The target was a DUF721 domain-containing protein from Orientia.

Target sequence: MQLISKTTFQIIRNILSSKYGKEYADIVLYWDKIVGPKLQGQSYPYKVIYPKNSNNCTLYVNVYDSVTNLELNFQREIITEKIAIYLGYKSIKKVVINLKPTLNNKN

Starting minibinder sequence: MSEYEERLRRILKRLREEAKTEEDVEELLNEFLRLFSEWVNDGGPTLEEIHEILRFFEENFAFAAGRFRARNQ

Predicted structure:
């Protein structure tokens, strides 16, 4: 079962990598480990921007509550270092944290 | 919710609730992977939708895998 899980994970990674790039794919797949168990499920990465004149990328992250927004803003440098660990190289230079409205119009 | 997302969620619920053998799990995973690839390649999902379906996948798959790996614990 763990071998099947690893194979499935790799296939998902490849699907996302071919469409959105390796950096986004790895960041999405490792996100809960990157932000740690305290902050699991309270944020998500939603895009990576590649500047035309730089080999450095900006990661954009949505959060749903003010406490998580503050905590992730304090951790921006740590997040870039953890991302570099999972990617195997430093690619994300800047992290932008956006507090997203949690309201569903149907609520 | 798109038709793709709804179908993917149903596959994942079957994985958690209906899979009884490792072969059941493998078949459902292959179905999920085909449909997920189609959704991504058709350009239908937003990045938020991708993240949400992958969280749902991880939850339901970990439960199913744990059932077969740790059933004696």
């Amino acid at each position: 079962m763990q071998l099947i899980s690893k194979t499935t994970f790799q296939i998902i990674r490849n699907i996302l990598s071919s469409k959105y790039g390796k950096e986004y794919a790895d960041i999405v797949l490792y996100w809960d480990k990157i932000v740690g168990p305290k902050l699991q499920g309270q944020s998500y990465p939603y895009k990576v921007i590649y500047p035309k004149n730089s080999n450095n990328c900006t990661l954009y992250v949505n959060v749903y509550d003010s406490v998580t927004n503050l905590e992730l803003n304090f951790q921006r440098e740590i997040i870039t270092e953890k991302i570099a660990i999972y990617l195997g190289y430093k690619s994300i230079k800047k992290v932008v944290i956006n507090l997203k409205p949690t309201l569903n119009n149907k609520n | 919710m798109s038709e793709y997302e709804e179908r993917l969620r149903r596959i994942l619920k079957r994985l958690r609730e209906e899979a009884k053998t490792e072969e059941d799990v493998e078949e459902l995973l292959n179905e999920f992977l085909r449909l997920f690839s189609e959704w991504v390649n058709d350009g239908g999902p937003t990045l938020e939708e991708i993240h949400e379906i992958l969280r749902f996948f991880e939850e339901n798959f970990a439960f199913a895998a744990g059932r077969f790996r740790a059933r004696n614990q």

All structures and effects on binding described here were predicted by computation, and none was measured.

The first mutant of the binder, L29Y+L33V+F57R, was predicted to be deleterious, so the starting design remained the template. Binder L33 and F57, on helices 2 and 3, had both rested against target T8 and I12, while L29 only grazed the target. The mutant could not be placed reliably, but a shorter side chain and a new charge plausibly suited this largely nonpolar patch poorly.

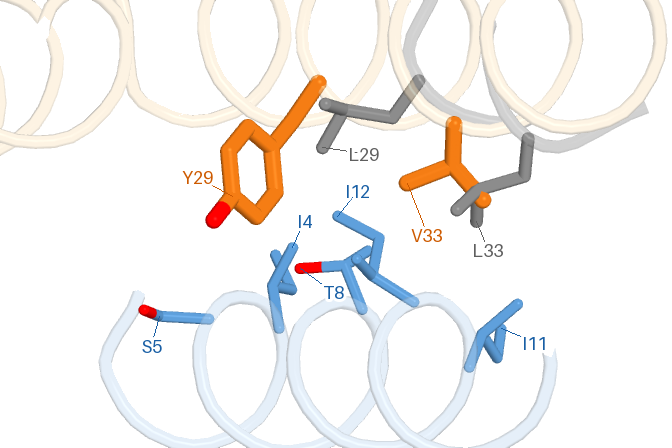
L33V and L29Y near target I4, S5, T8, I11 and I12, with old side chains gray, new ones orange and target residues blue. Dashes in these pictures mark polar contacts in a single prediction; only those that persist from model to model count as bonds in the text.

L33H+F36I+L54Y was also expected to hurt. In the template, these three binder residues covered a hydrophobic stretch of target helix comprising I11, I12, I15 and L16. No dependable pose emerged, so disruption of that packing by polar groups and altered shapes was only an inference.

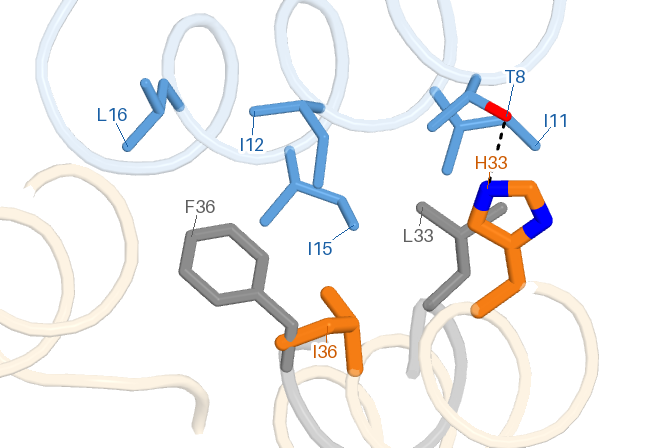
L33H and F36I beside target T8, I11, I12, I15 and L16.

With L54K+F61S, computed binding went down. On binder helix 3, L54 had contacted target I12, and F61 had contacted target S5. The new geometry was uncertain, though burying a lysine and giving up a large ring could each have been costly.

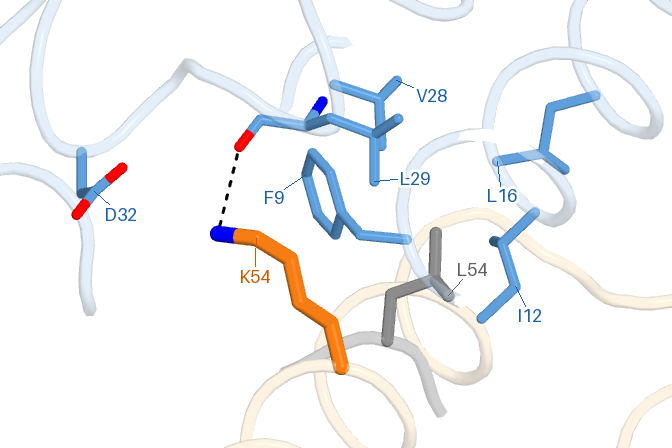
L54K among target F9, I12, L16, V28, L29 and D32.

L29D+F36L was predicted to destabilize the complex. Binder L29 had been peripheral, whereas F36 had lain across target I15 and L16. Leucine may have filled that space less well, but the mutant's placement was unresolved and the aspartate could have contributed.

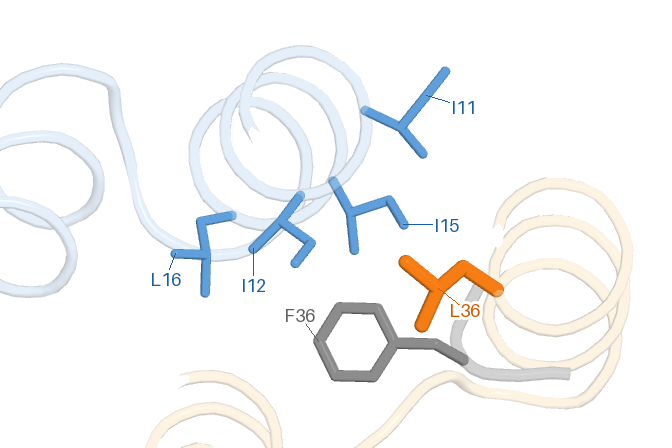
F36L facing target I11, I12, I15 and L16.

Computed binding fell for V40L+E48M+I50L. Binder V40 had touched target I15 and K19, and binder I50 had met target L16 and Y20. Methionine could not reproduce the hydrogen bond and salt bridge from E48 to target Y44 and K100, but without a trustworthy pose the cause stayed open.

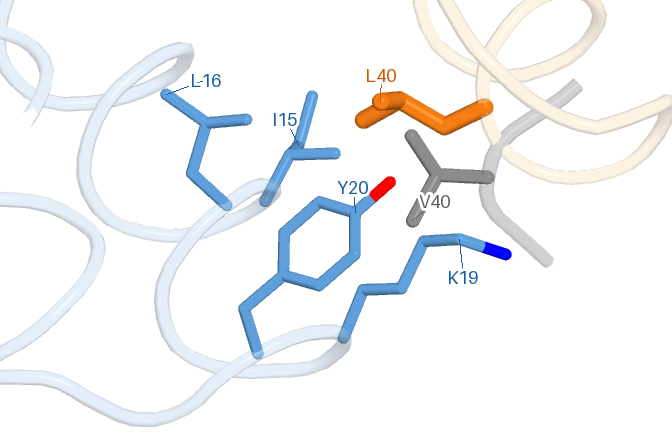
V40L near target I15, L16, K19 and Y20.

L33M+F36L was predicted to be deleterious. Both binder positions, which had covered the target helix from T8 to L16, stayed hydrophobic, yet the model found no convincing arrangement. This suggested that shape mattered here as well as hydrophobicity.

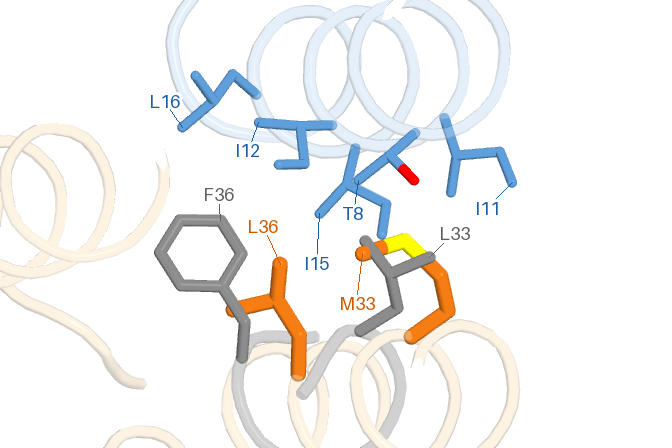
L33M and F36L along target T8, I11, I12, I15 and L16.

F36Y+A65V+R69W was expected to hurt binding. Binder A65 had touched target M1, and R69 had lacked a steady partner. Tyrosine at 36 might have pushed a hydroxyl against nonpolar target I15 and L16, although the new contacts could not be established.

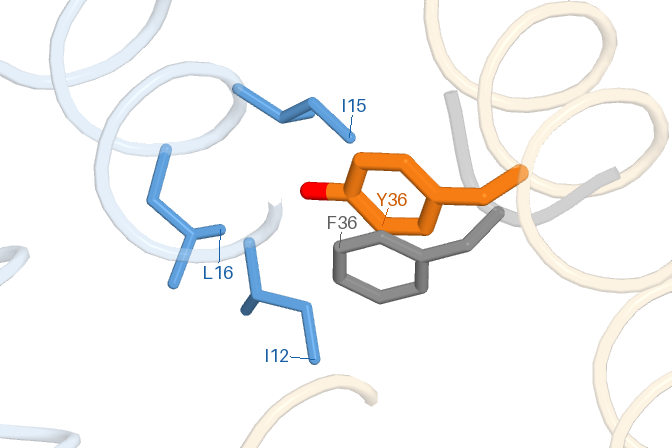
F36Y overlaid on the template's pose, with target I12, I15 and L16.

E48M+F57M was predicted to be neutral and was not adopted. Binder M57 preserved the contacts with target T8 and I12, and M48 still leaned on target Y44 without the hydrogen bond or the salt bridge to target K100. New packing of binder V25 and L29 against target I4 may have offset those losses.

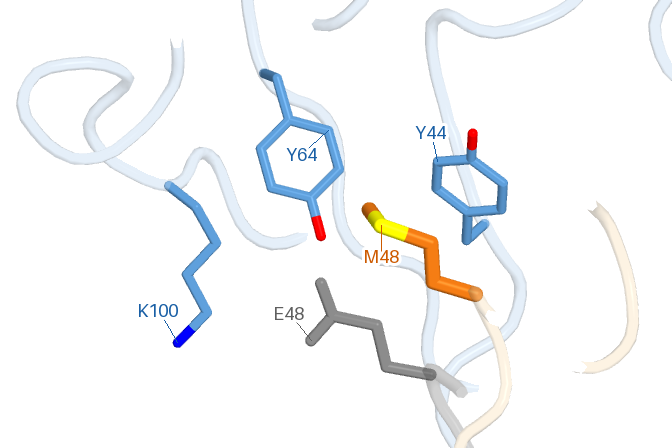
E48M beside target Y44, Y64 and K100.

L29E+R55G left computed binding about the same, and the starting design stayed in place. Binder position 29 remained marginal, while G55 gave up a hydrogen bond to the backbone of target S43. That bond seemed dispensable, or was balanced by new contacts from binder F57 and F61 to target I4 and L3.

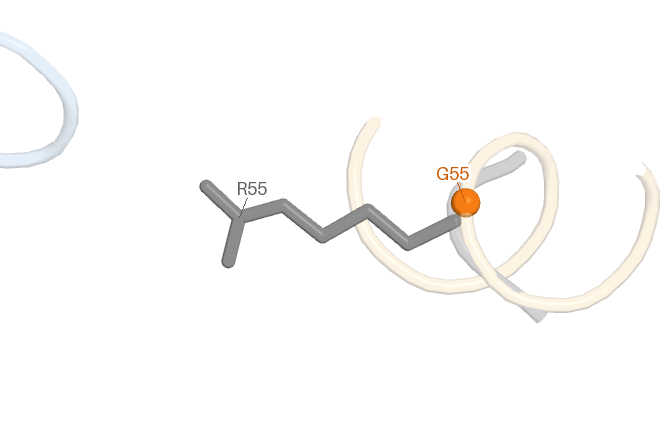
R55G with the old binder overlaid on the new pose and no target residue close enough to draw.

For L54F+F61W, the prediction was a less stable complex. Both mutations enlarged binder side chains that already touched the target, at I12 and S5 respectively. Crowding was a possible explanation, with no reliable structure to confirm it.

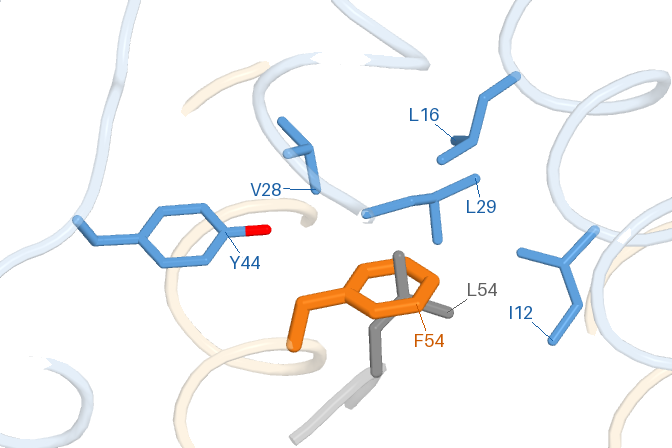
L54F amid target I12, L16, V28, L29 and Y44.

E22W+L33W+R69Y lowered computed binding. Of these binder residues, only L33 had been well engaged, against target T8, I11 and I12. Tryptophan may have fitted that site poorly, though how this mutant would sit remained unclear.

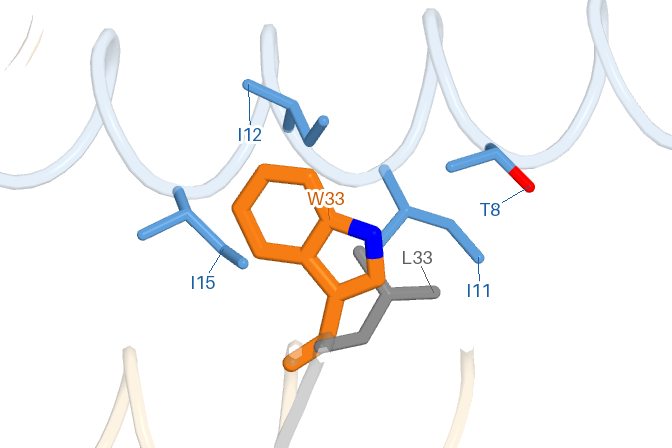
L33W superimposed on the template's pose, near target T8, I11, I12 and I15.

L29E+L47G was predicted to be strongly beneficial and became the template. Binder L47 had pressed against target Y20, Y24, Y46 and K47, whereas glycine only skimmed that region. Binder I50 now reached target Y24, and F57 reached target I4, while E29 stayed peripheral. Removing the side chain at 47 may have let helix 3 settle better. The earlier neutral mutant containing L29E supported that reading, although neither mutation was tested alone.

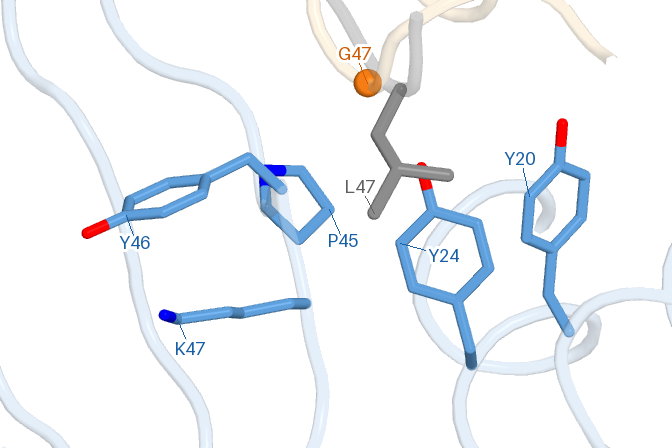
L47G next to target Y20, Y24, P45, Y46 and K47.

With E29W+P45W, computed binding dropped sharply. Binder E29 had brushed target I4, S5 and T8, and the backbone of binder P45, in the loop before helix 3, had hydrogen-bonded to target Y20. The pose was indeterminate, but added bulk or the loss of proline's rigidity could have disturbed the fit.

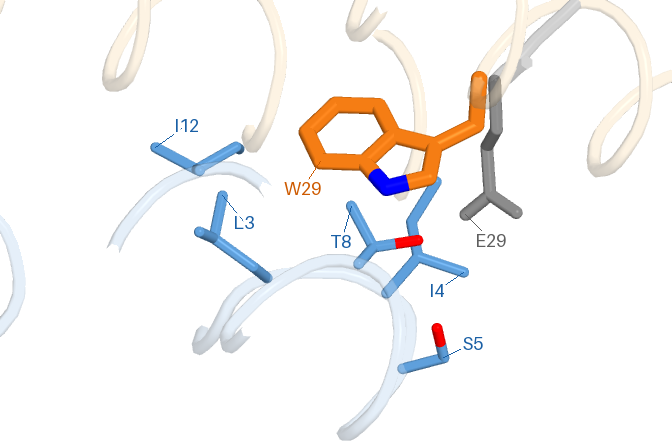
E29W overlaid on the template's pose, with target L3, I4, S5, T8 and I12.

L33V+R55Q+E58G was predicted to destabilize the complex severely. Binder V33 held on to target I11 but lost T8 and I12, and binder L54 also lost target I12. Q55 gained a hydrogen bond to target D32, and G58 removed a negative charge near that aspartate, along with a contact to target M1. These polar improvements apparently could not make up for the lost packing.

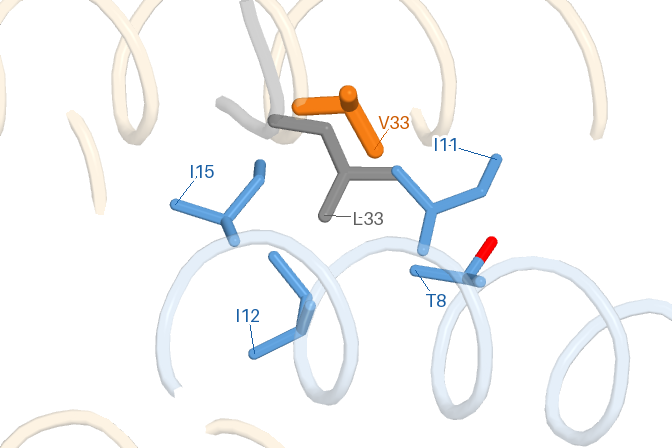
L33V opposite target T8, I11, I12 and I15.

F36M+F61H was expected to hurt. Binder M36 made only glancing contact with target I15 and L16, where the phenyl ring had been well seated. At binder position 61, histidine traded target I4 for packing and a backbone hydrogen bond with target L3. Looser packing at 36 was a plausible cause, consistent with the other replacements there.

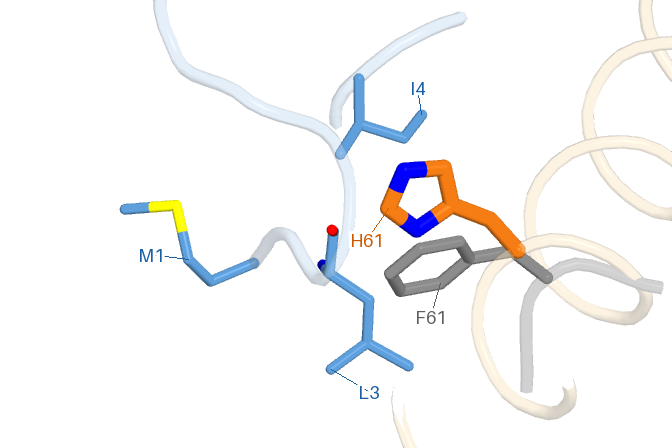
F61H near target M1, L3 and I4.

Computed binding went up with S37K+F61L+A65I, and all three mutations were carried forward. Binder K37 kept the serine's contact with target I15. L61 engaged target L3 as well as I4, and I65 lightly touched L3. Elsewhere, binder V40 gained target Y20, and E58 hydrogen-bonded to the backbone of target L3. Aliphatic side chains may have meshed well with the target's nonpolar N-terminal segment, but the individual contributions were not separable.

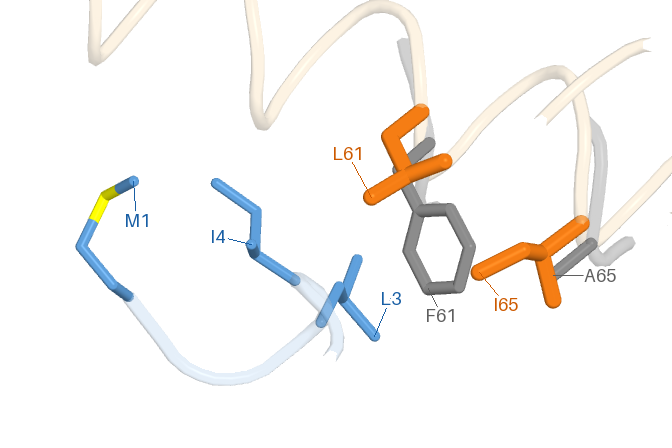
F61L and A65I alongside target M1, L3 and I4.

H51F+I65V was predicted to be neutral, leaving the template unchanged. Binder F51 retained target Y44 and added target W31 and P45, while V65 lost the faint contact with target L3. The effects may have cancelled, or the wider aromatic contact may simply have added little.

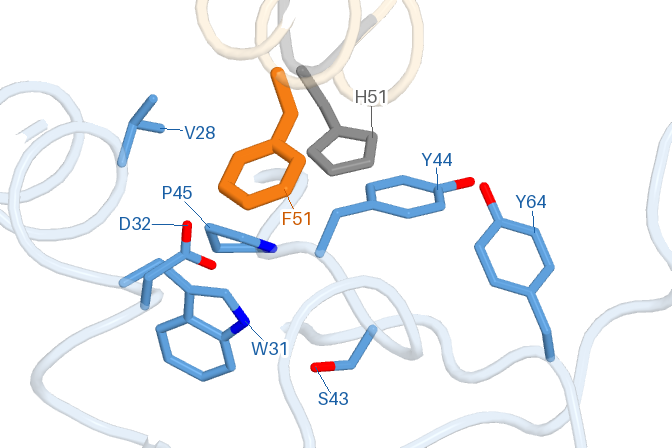
H51F among target V28, W31, D32, S43, Y44, P45 and Y64.

F57Y+E58K was predicted to stabilize the complex and entered the template. Binder E58 had placed a negative charge near target D32, whereas K58 formed a salt bridge with it and lay against target I4, giving up the glutamate's contacts with target M1, Q2 and L3. Binder Y57 kept target I4 and T8 but lost I12. The charge reversal offered the simplest explanation, although the tyrosine's share was unknown.

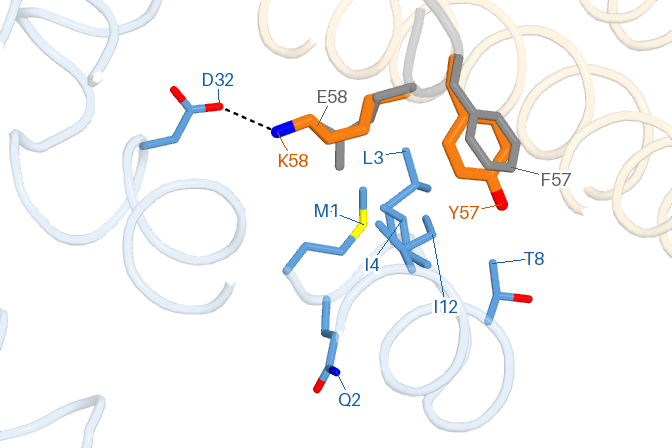
E58K and F57Y with target M1, Q2, L3, I4, T8, I12 and D32.

G47W+Y57Q+K58V was predicted to be highly deleterious. Binder W47 contacted target Y24, Y46 and K47 and hydrogen-bonded to the Y46 backbone, but the pose shifted. Q57 had no steady partner, V58 met target F9 and I12 in place of I4 and D32, and binder E48 lost its salt bridge to target K100. Renewed bulk at 47 may have displaced helix 3, compounding the losses at 57 and 58.

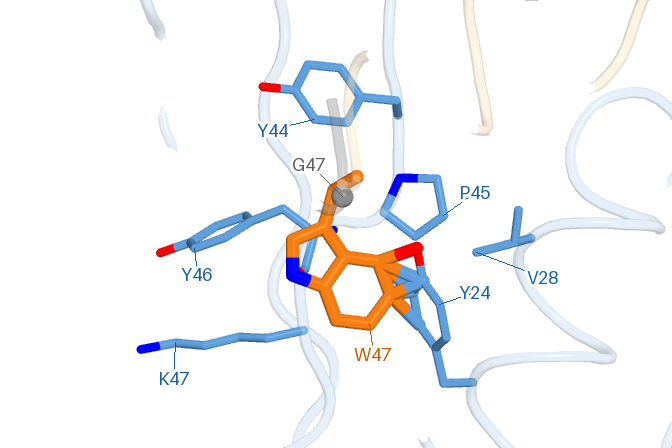
G47W against target Y24, V28, Y44, P45, Y46 and K47.

The best design overall carried L29E+S37K+L47G+F57Y+E58K+F61L+A65I. Its interface was modelled with confidence, and its predicted binding was far better than that of the starting design.

Final sequence: MSEYEERLRRILKRLREEAKTEEDVEELENEFLRLFKEWVNDGGPTGEEIHEILRFYKENLAFAIGRFRARNQ

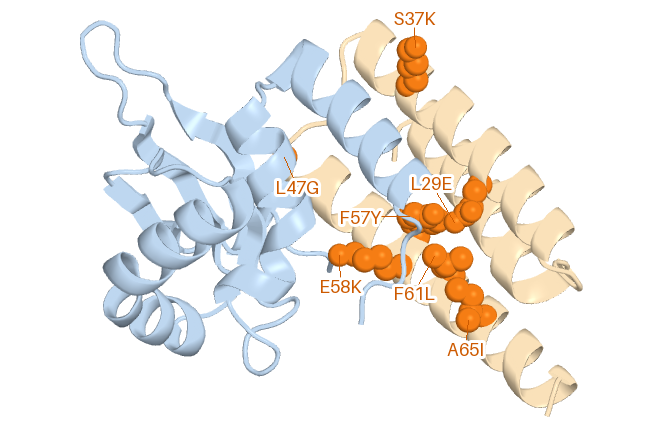
The whole final complex, with the target pale blue, the binder pale orange and side chains that differ from the start as orange spheres.

Overall, the predictions favored a closely fitted hydrophobic core, with binder L33, F36 and L54 covering target I11, I12, I15 and L16, flanked by binder V40 and I50 toward target Y20. Every mutant that altered 33, 36 or 54 lost computed binding, even with conservative replacements. Each also carried other mutations, but the pattern argued for keeping leucine, phenylalanine and leucine there, and for avoiding polar or bulkier substitutes.

Around that core, the predictions favored glycine at binder position 47, a positive charge at 58 opposite target D32, and aliphatic residues at 61 and 65 against the target's L3 and I4 segment, all preferences inferred from combined mutations. Binder position 57 accommodated phenylalanine, methionine or tyrosine, while 48, 51 and 55 tolerated some change. Arginine or glutamine at 57, and serine, histidine or tryptophan at 61, appeared only in mutants expected to hurt. The predictions also discouraged bulk at 47, where more direct contact with the target accompanied weaker computed binding.